# Two helices against a ThiS-like fold: a worked example in binder design

The target is a MoaD/ThiS family protein from Planctomycetia. The binder covers a surface made partly of strands, partly of a short helix and the loops beside them. Greasy side chains lie at its centre, with charged groups and exposed loop backbone close by. The structures here are computed, not measured, and each reported effect rests on how a structure prediction model scored the interface.

Target sequence: MAGPEVPDPATAGNEPRPPRVHVELFGVPRLRAGASRLAVEAADIGEALRALSRACPALLGSVLSSEGSLRPAYTLNINGQRFATDPSTPLRDGDSLIVLAVDVGG

Starting binder sequence: SKEKIRRLIRRILTHSKLQELLQKDAEQFERELKENPGAEDADEKKEVVREDKAKIPELRKRKNAVIRELREELAQ

Predicted structure:
């Protein structure tokens, strides 16, 4: 019965947990995925898109390329505050990544 | 400061663009439903339209909060 109730401060160490990111889907992505929101673990946009392709294979070929990158008809917005598509863009725990169609016709 | 004012303006413009993109997306689905009301996925498309449109008031509320913050900054 030795000491399992002690708080575990060792988790304050140097091994950061992967950020948990919420992907929000609208329009065609939402229709194809069958869900409007899901969570993935990702430290940057590239990881988030690859995780999205694994969670929602129905997005491959339309929203995502076969390699898991975002097709040009779409863009991304972080937290409703900035647009970014560079795969190396860092993400933080609790970020919302919004997938949006870019309307070329107006 | 001028840097804060610039950041607030960019946030307002970003919210406006988000609203535009969602509105156009919902309008596209509405046109598709009108053109093919008997489609097998029509009920799912109606739900997508509802969900896309429901986000717009949330974004407008956030945009208005940033506008208020900008007004406060300009009044200093």
């Amino acid at each position: 019965m030795a000491g399992p109730e002690v708080p575990d401060p060792a988790t304050a160490g140097n091994e950061p947990r992967p950020p948990r990111v919420h992907v929000e889907l609208f329009g065609v992505p939402r229709l194809r995925a069958g869900a409007s929101r899901l969570a993935v673990e990702a430290a940057d946009i590239g990881e988030a898109l690859r995780a999205l392709s694994r969670a929602c294979p129905a997005l491959l070929g339309s929203v995502l390329s076969s390699e898991g990158s975002l097709r040009p008809a779409y863009t991304l917005n972080i937290n409703g505050q900035r647009f970014a598509t560079d795969p190396s863009t860092p993400l933080r725990d609790g970020d919302s990544l919004i997938v949006l169609a870019v309307d070329v016709g107006g | 400061s001028k840097e804060k004012i610039r950041r607030l303006i960019r946030r307002i413009l970003t919210h406006s663009k988000l609203q535009e993109l969602l509105q156009k997306d919902a309008e596209q689905f509405e046109r598709e439903l009108k053109e093919n009301p008997g489609a097998e996925d029509a009920d799912e498309k109606k739900e997508v339209v509802r969900e896309d449109k429901a986000k717009i008031p949330e974004l407008r509320k956030r945009k208005n909060a940033v506008i208020r913050e900008l007004r406060e900054e300009l009044a200093q």

The starting design is a minibinder that meets the target with two helices. On helix 1, binder residues L18, L21 and L22 pack against a greasy patch that includes target residues F26, F83 and L100. Nearby, T14 and K17 touch F83, and K24 packs on D103. D25 hydrogen-bonds to the backbone of G27, and F29 packs on G27, V28 and L31.

Helix 2 works largely through charge. Binder residue E51 forms a salt bridge with target residue R30, and K55 forms one with E24. D52 packs on F26 and hydrogen-bonds to the backbone of G27, while E44, K45 and V48 pack around L31. Each variant below is compared with the best design so far, which at the outset is this one.

## K17E

Following the K17E swap, predicted binding affinity turned out far lower, so the starting design stayed in place. Residue 17 sits on helix 1 of the binder, where the lysine packed on target residue F83. The glutamate still packed there, but changes appeared elsewhere: L18 lost its packing on N77 and F83, and K55 lost its salt bridge with E24. The swap reversed the charge at position 17, yet its own contact survived, so the contacts do not show why the losses spread.

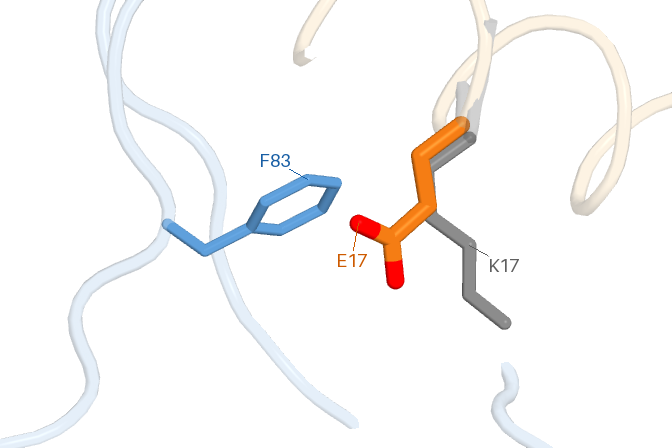
K17E on the binder beside target residue F83, with the old side chain in gray, the new one in orange and the target in blue. Throughout, dashed lines are the polar contacts of just the one model drawn; only those that persist from model to model count as bonds in the text.

## K17M/E51S

The predicted affinity for the target after K17M/E51S was greatly reduced, and the best design so far did not change. K17 had packed on F83 from helix 1, and E51 had held R30 through a salt bridge from helix 2. The model could not place this variant reliably on the target, so its new contacts cannot be read. Serine carries no charge and cannot replace the salt bridge to R30, which may have contributed. With two swaps made together, the loss cannot be assigned to either.

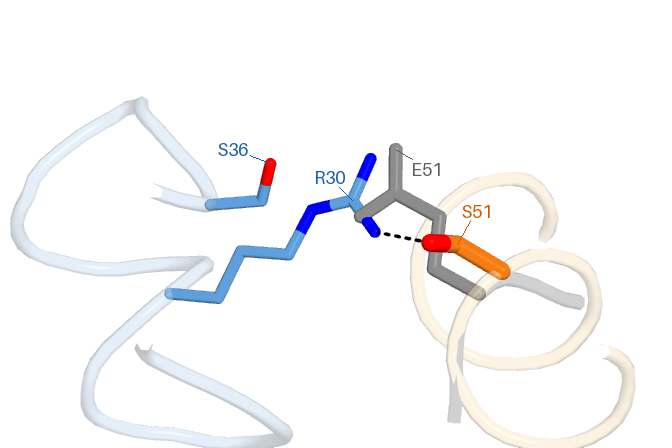
E51S, from the K17M/E51S variant, near target residues R30 and S36.

## K17L/K24Y

Given K17L/K24Y, the variant was expected to fall far short of the best design so far in binding the target, and it was not carried forward. Both positions lie on helix 1. K17 had packed on F83, and K24 on the acidic residue D103. Leucine and tyrosine both remove a positive charge, and the loss of one near D103 may have hurt. The predicted complex was too uncertain to show what the new side chains did, and the two effects cannot be separated.

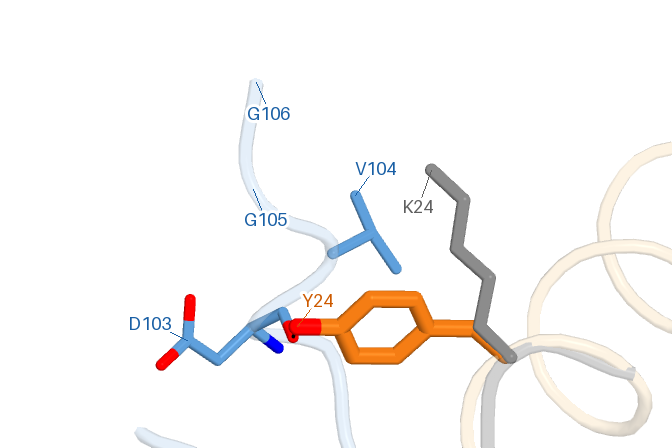
K24Y, from the K17L/K24Y variant, near target residues D103, V104, G105 and G106.

## L18S/L22K

After L18S/L22K, the binder was predicted to bind far more loosely, leaving the starting design as the reference. Both leucines face the greasy part of the target from helix 1: L18 packed on N77, G80, F83 and L100, and L22 on F26 and L100. The swaps put a small polar side chain at one position and a charged one at the other. That probably suits F83, F26 and L100 poorly. No dependable binding arrangement emerged, and this pair alone does not show which swap mattered more.

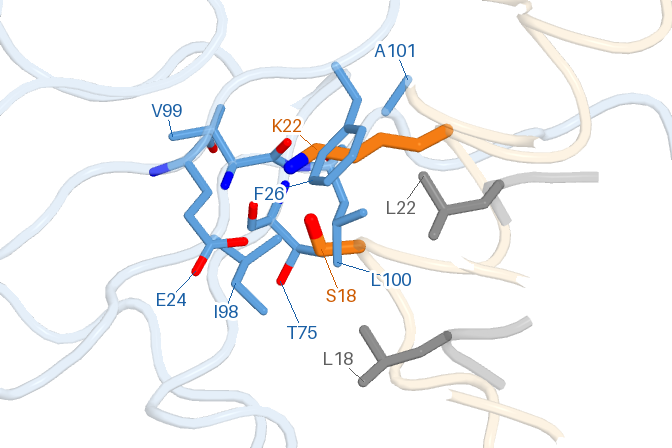
L18S and L22K laid onto the earlier design's pose, near target residues E24, F26, T75, I98, V99, L100 and A101.

## E47T

The predicted grip of the E47T variant on the target neither tightened nor loosened appreciably, and the best design so far was kept. E47 lies on helix 2, close to target residue R30 but with only a marginal contact. Threonine made no lasting contact of its own. L18 also lost its packing on F83, and V48 its packing on L31, though the overall prediction hardly moved. Since E47 contributed so little directly, removing its charge probably cost little.

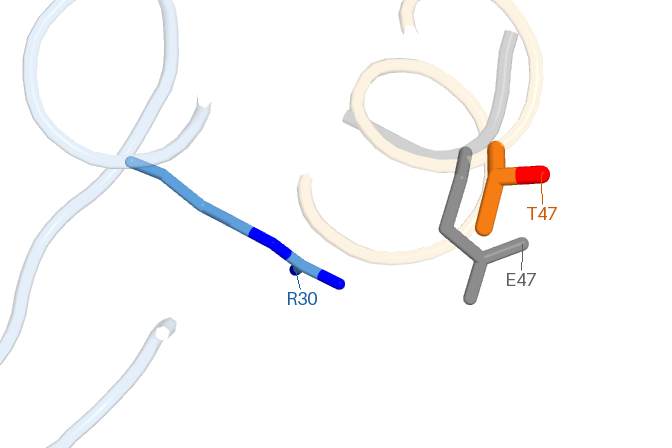
E47T on helix 2 of the binder, near target residue R30.

## L18E

Following L18E, predicted binding affinity turned out far lower, and the starting design remained the reference. This swap tests position 18 by itself. The leucine had packed on target residues N77, G80, F83 and L100, and glutamate places a negative charge in the same greasy surroundings. Burying that charge beside F83 and L100 is likely to be unfavourable. The model gave no trustworthy placement for the variant, so the reason rests on the contacts of the original leucine.

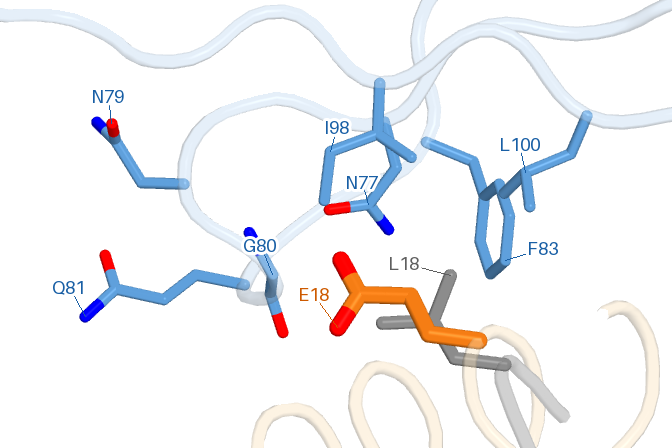
L18E laid onto the earlier design's pose, near target residues N77, N79, G80, Q81, F83, I98 and L100.

## D52N

The predicted affinity for the target after D52N was greatly improved, and this variant became the best design so far. Residue 52 is on helix 2. Its aspartate packed on F26 and hydrogen-bonded to the backbone of G27, and the asparagine kept both contacts. On helix 1, H15 gained packing on G80 and a hydrogen bond to its backbone, and L18 gained packing on I98. Asparagine removes a negative charge while staying polar and close in size, which may suit this spot, but the unchanged local contacts do not explain so large a gain.

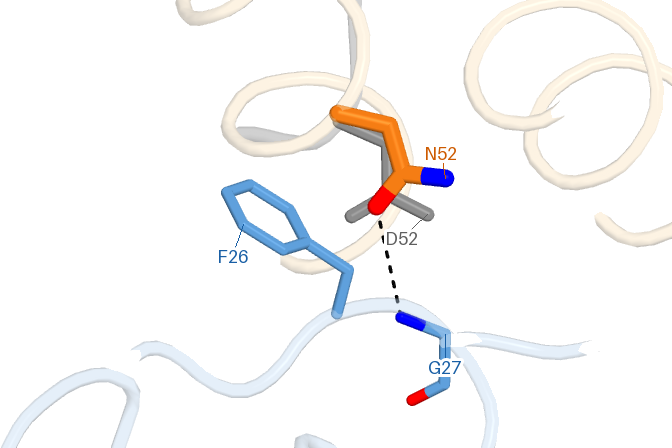
D52N on helix 2 of the binder, near target residues F26 and G27.

## H15Y

Given H15Y, the variant was expected to roughly equal the best design so far in binding the target, and the design carrying N52 was retained. H15, on helix 1, packed on target residue G80 and hydrogen-bonded to its backbone. Tyrosine kept the packing on G80, added packing on Q81 and formed a hydrogen bond with Q81, while the one to G80's backbone was gone. Both side chains are aromatic and can hydrogen-bond, so one set of contacts may have made up for the other.

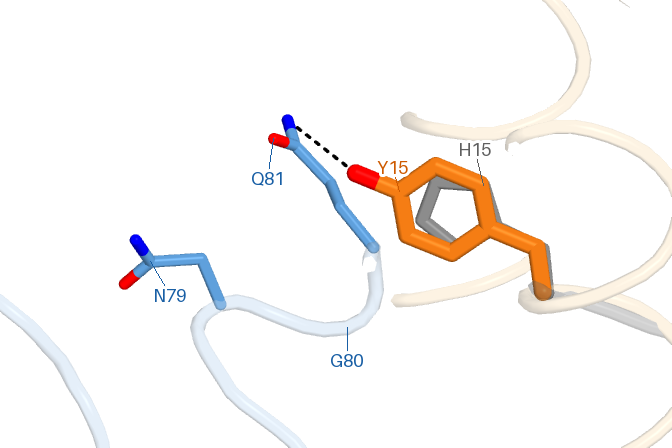
H15Y on helix 1 of the binder, near target residues N79, G80 and Q81.

## T14S/K17E

After T14S/K17E, the binder was predicted to bind more tightly, and both swaps were carried forward with N52. T14 had packed on target residues Q81, R82 and F83. The smaller S14 packed on Q81 and hydrogen-bonded to N77 and to the backbone of G80 and R82. E17 kept the packing on F83 that K17 had made, and H15 gained a backbone-to-backbone hydrogen bond with G80.

The added polar contacts around S14 may have helped. K17E had done poorly by itself in the starting design, but here both its partner and the background differed. The gain therefore belongs to the combination, not to either swap.

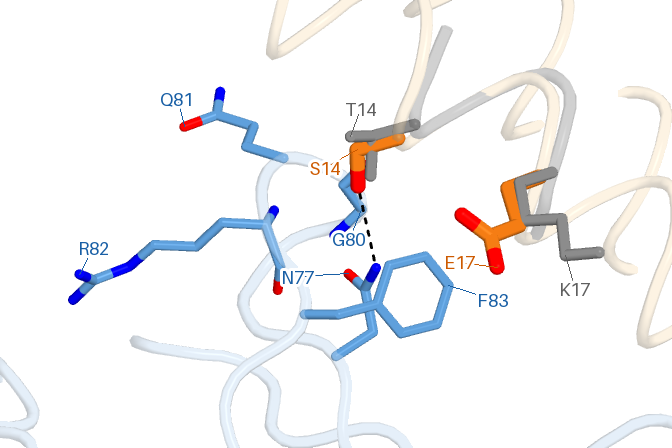
T14S and K17E on helix 1 of the binder, near target residues N77, G80, Q81, R82 and F83.

## K24S

The predicted grip of the K24S variant on the target neither tightened nor loosened appreciably, so K24 stayed in the best design so far. In that design, K24 on helix 1 formed a salt bridge with target residue D103. Serine is shorter and uncharged, and it made no lasting contact. The salt bridge therefore seems to have added little to the prediction, perhaps because the rest of the interface held without it.

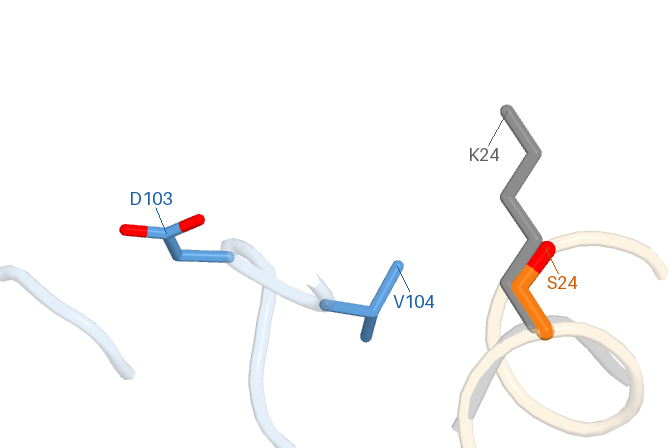
K24S on helix 1 of the binder, near target residues D103 and V104.

## E32M/N52D

Following E32M/N52D, predicted binding affinity was about unchanged, and the best design so far kept E32 and N52. E32, on helix 1, had no steady contact with the target, and neither did M32. N52 packed on F26 and hydrogen-bonded to the backbone of G27, whereas D52 made only marginal contact with either. E44 also lost its packing on L31.

Returning aspartate to position 52 thus did not undo the earlier gain here. M32 may have offset a cost, or N52 may matter less in this background; the paired swaps cannot settle which.

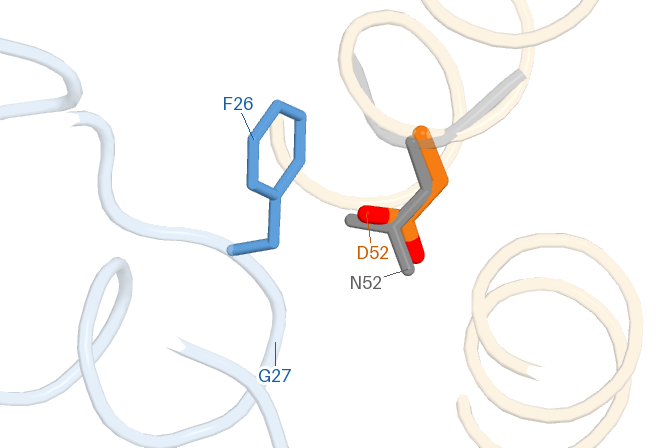
N52D, from the E32M/N52D variant, near target residues F26 and G27.

## E51K

The predicted affinity for the target after E51K was greatly reduced, and the best design so far was unchanged. E51, on helix 2, packed on target residue R30 and formed a salt bridge with it. Lysine reverses the charge, so the likely result is repulsion between two positive side chains where there had been attraction. The model settled on no reliable complex for this variant. Because the swap was made alone, it is clearer evidence about position 51 than the earlier pair containing E51S.

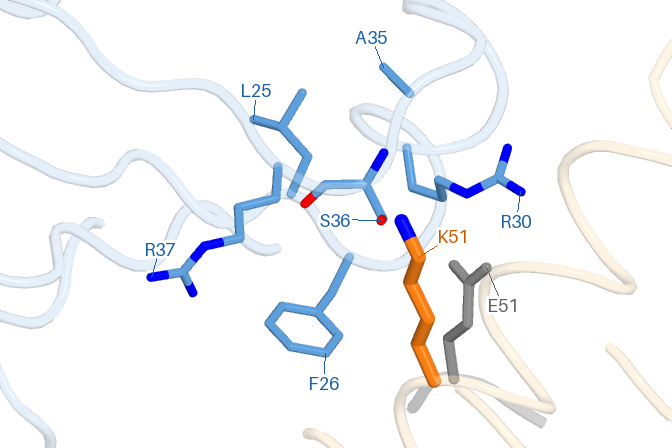
E51K laid onto the earlier design's pose, near target residues L25, F26, R30, A35, S36 and R37.

## R11D/D25P

Given R11D/D25P, the variant was expected to fall far short of the best design so far in binding the target, and it was set aside. Both residues lie on helix 1. R11 had packed on target residue Q81, and D25 had hydrogen-bonded to the backbone of G27. D11 and P25 kept only marginal contact with those residues. S14 also lost its packing on Q81 and its hydrogen bonds to N77 and the backbone of G80. Proline tends to disrupt helices, which may have contributed, but the two swaps cannot be told apart.

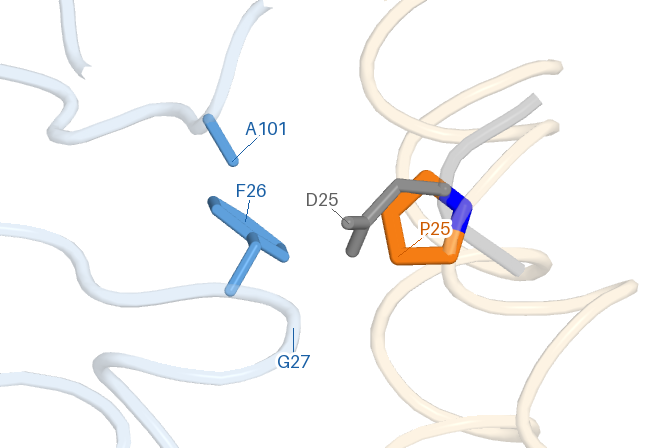
D25P, from the R11D/D25P variant, near target residues F26, G27 and A101.

## L21H/K55A

After L21H/K55A, the binder was predicted to bind far more loosely, and neither swap was kept. L21 had packed on target residues F83, L100 and V102. H21 held on to F83 and L100 and hydrogen-bonded to the backbone of A101, but lost V102. On helix 2, A55 still packed on F26 but could not form K55's salt bridge with E24.

Some contacts appeared elsewhere, including a salt bridge from E44 to R32. Others vanished, among them L18's packing on N77 and F83 and L22's on L100. Weaker greasy packing may account for part of the loss, though the share due to each swap is unknown.

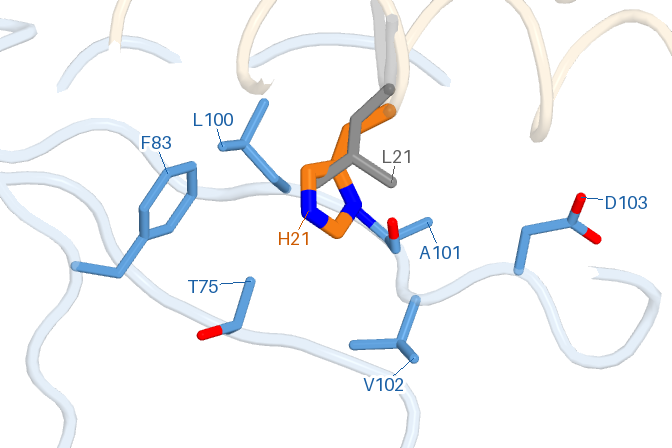
L21H, from the L21H/K55A variant, near target residues T75, F83, L100, A101, V102 and D103.

## V48I

The predicted grip of the V48I variant on the target neither tightened nor loosened appreciably, and V48 was retained. This helix 2 residue packed on target residues G27 and L31. The slightly larger isoleucine kept both contacts and added packing on R30. Against that, F29 and K45 lost their packing on L31, and N52 lost its hydrogen bond to the backbone of G27. Valine and isoleucine are both greasy and similar in shape, so a small net effect is reasonable.

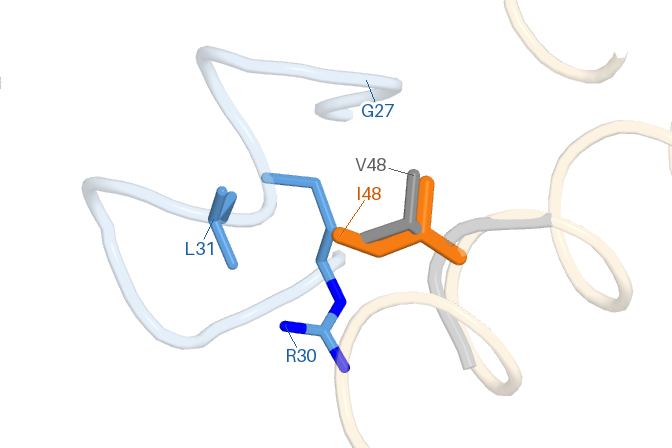
V48I on helix 2 of the binder, near target residues G27, R30 and L31.

## L21M

Following L21M, predicted binding affinity was about unchanged, so the best design so far kept L21. Methionine packed on target residues F83 and L100 as leucine had, but not on V102, while V48 gained packing on R30. Methionine is also greasy and of similar size, which probably explains why the swap was tolerated. It shows that position 21 can vary, at least within that kind of side chain.

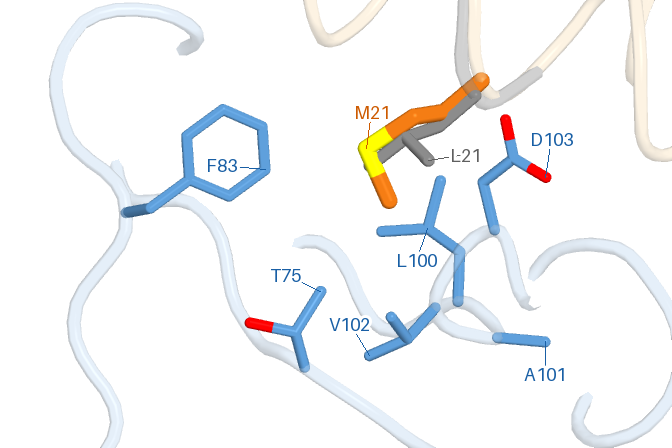
L21M on helix 1 of the binder, near target residues T75, F83, L100, A101, V102 and D103.

## D25F

The predicted affinity for the target after D25F was greatly reduced, and D25 stayed in the design. From helix 1, the aspartate side chain hydrogen-bonded to the backbone of target residue G27. Phenylalanine is bulky and greasy, and its side chain cannot form that bond, which is a likely reason for the loss. The model found no dependable placement for the variant. Since this swap was made alone, it shows that position 25 is sensitive in its own right.

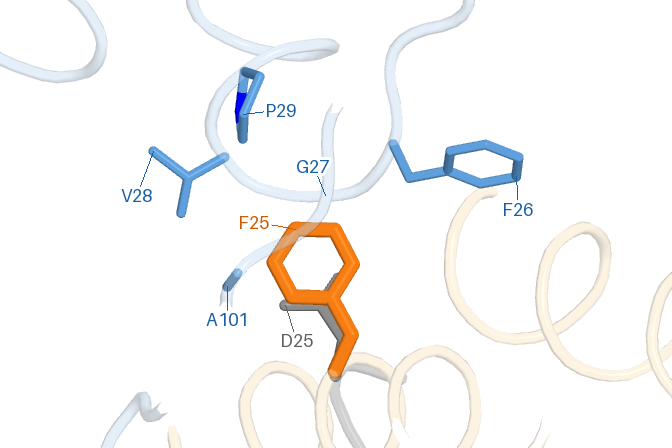
D25F on helix 1 of the binder, near target residues F26, G27, V28, P29 and A101.

## The design that came through

The overall best design is the T14S/K17E/D52N variant of the starting binder. It is predicted to bind the target far more strongly than the starting design did.

Final binder sequence: SKEKIRRLIRRILSHSELQELLQKDAEQFERELKENPGAEDADEKKEVVRENKAKIPELRKRKNAVIRELREELAQ

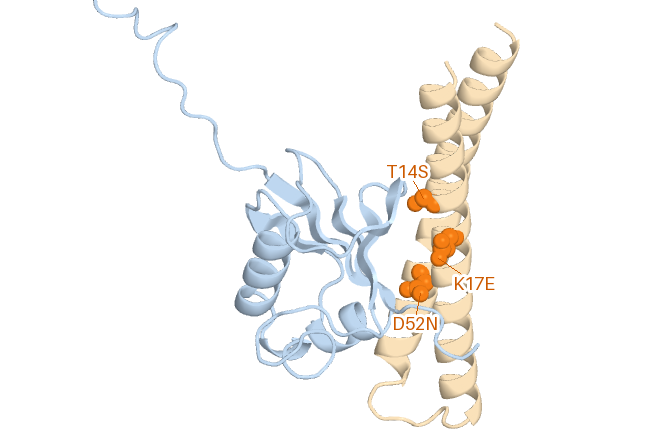
The whole final complex, with the target in pale blue, the binder in pale orange and the side chains that differ from the start, S14, E17 and N52, as orange spheres.

## What this target wants from a binder

The predictions favor a greasy centre on helix 1. Binder residues L18, L21 and L22 pack against target residues that include F26, F83 and L100. Position 18 has the clearest demand, since a lone glutamate there was predicted to be very harmful. Position 21 accepted methionine as well as leucine. Leucine also looks sensible at position 22, although the only swap tried there was paired with one at position 18.

Around that centre, the predictions favor a few well-matched polar contacts. Position 25 wants a side chain that can hydrogen-bond to the backbone of G27, as aspartate does, and a bulky greasy replacement is best avoided. Position 51 wants a negative charge facing R30, and a positive one should be avoided. Asparagine at position 52 gave a large predicted gain in the starting design, but the later return to aspartate, made alongside E32M, cost little, so its value may depend on context.

S14 and E17 are best treated as a pair. Together they improved the prediction once N52 was present, whereas E17 alone had hurt the starting design. Positions 15, 24, 47 and 48 look more forgiving, each having accepted the single swap tried there with little predicted change. The salt bridge from K55 to E24 is worth keeping as a precaution, because its loss was tested only together with L21H.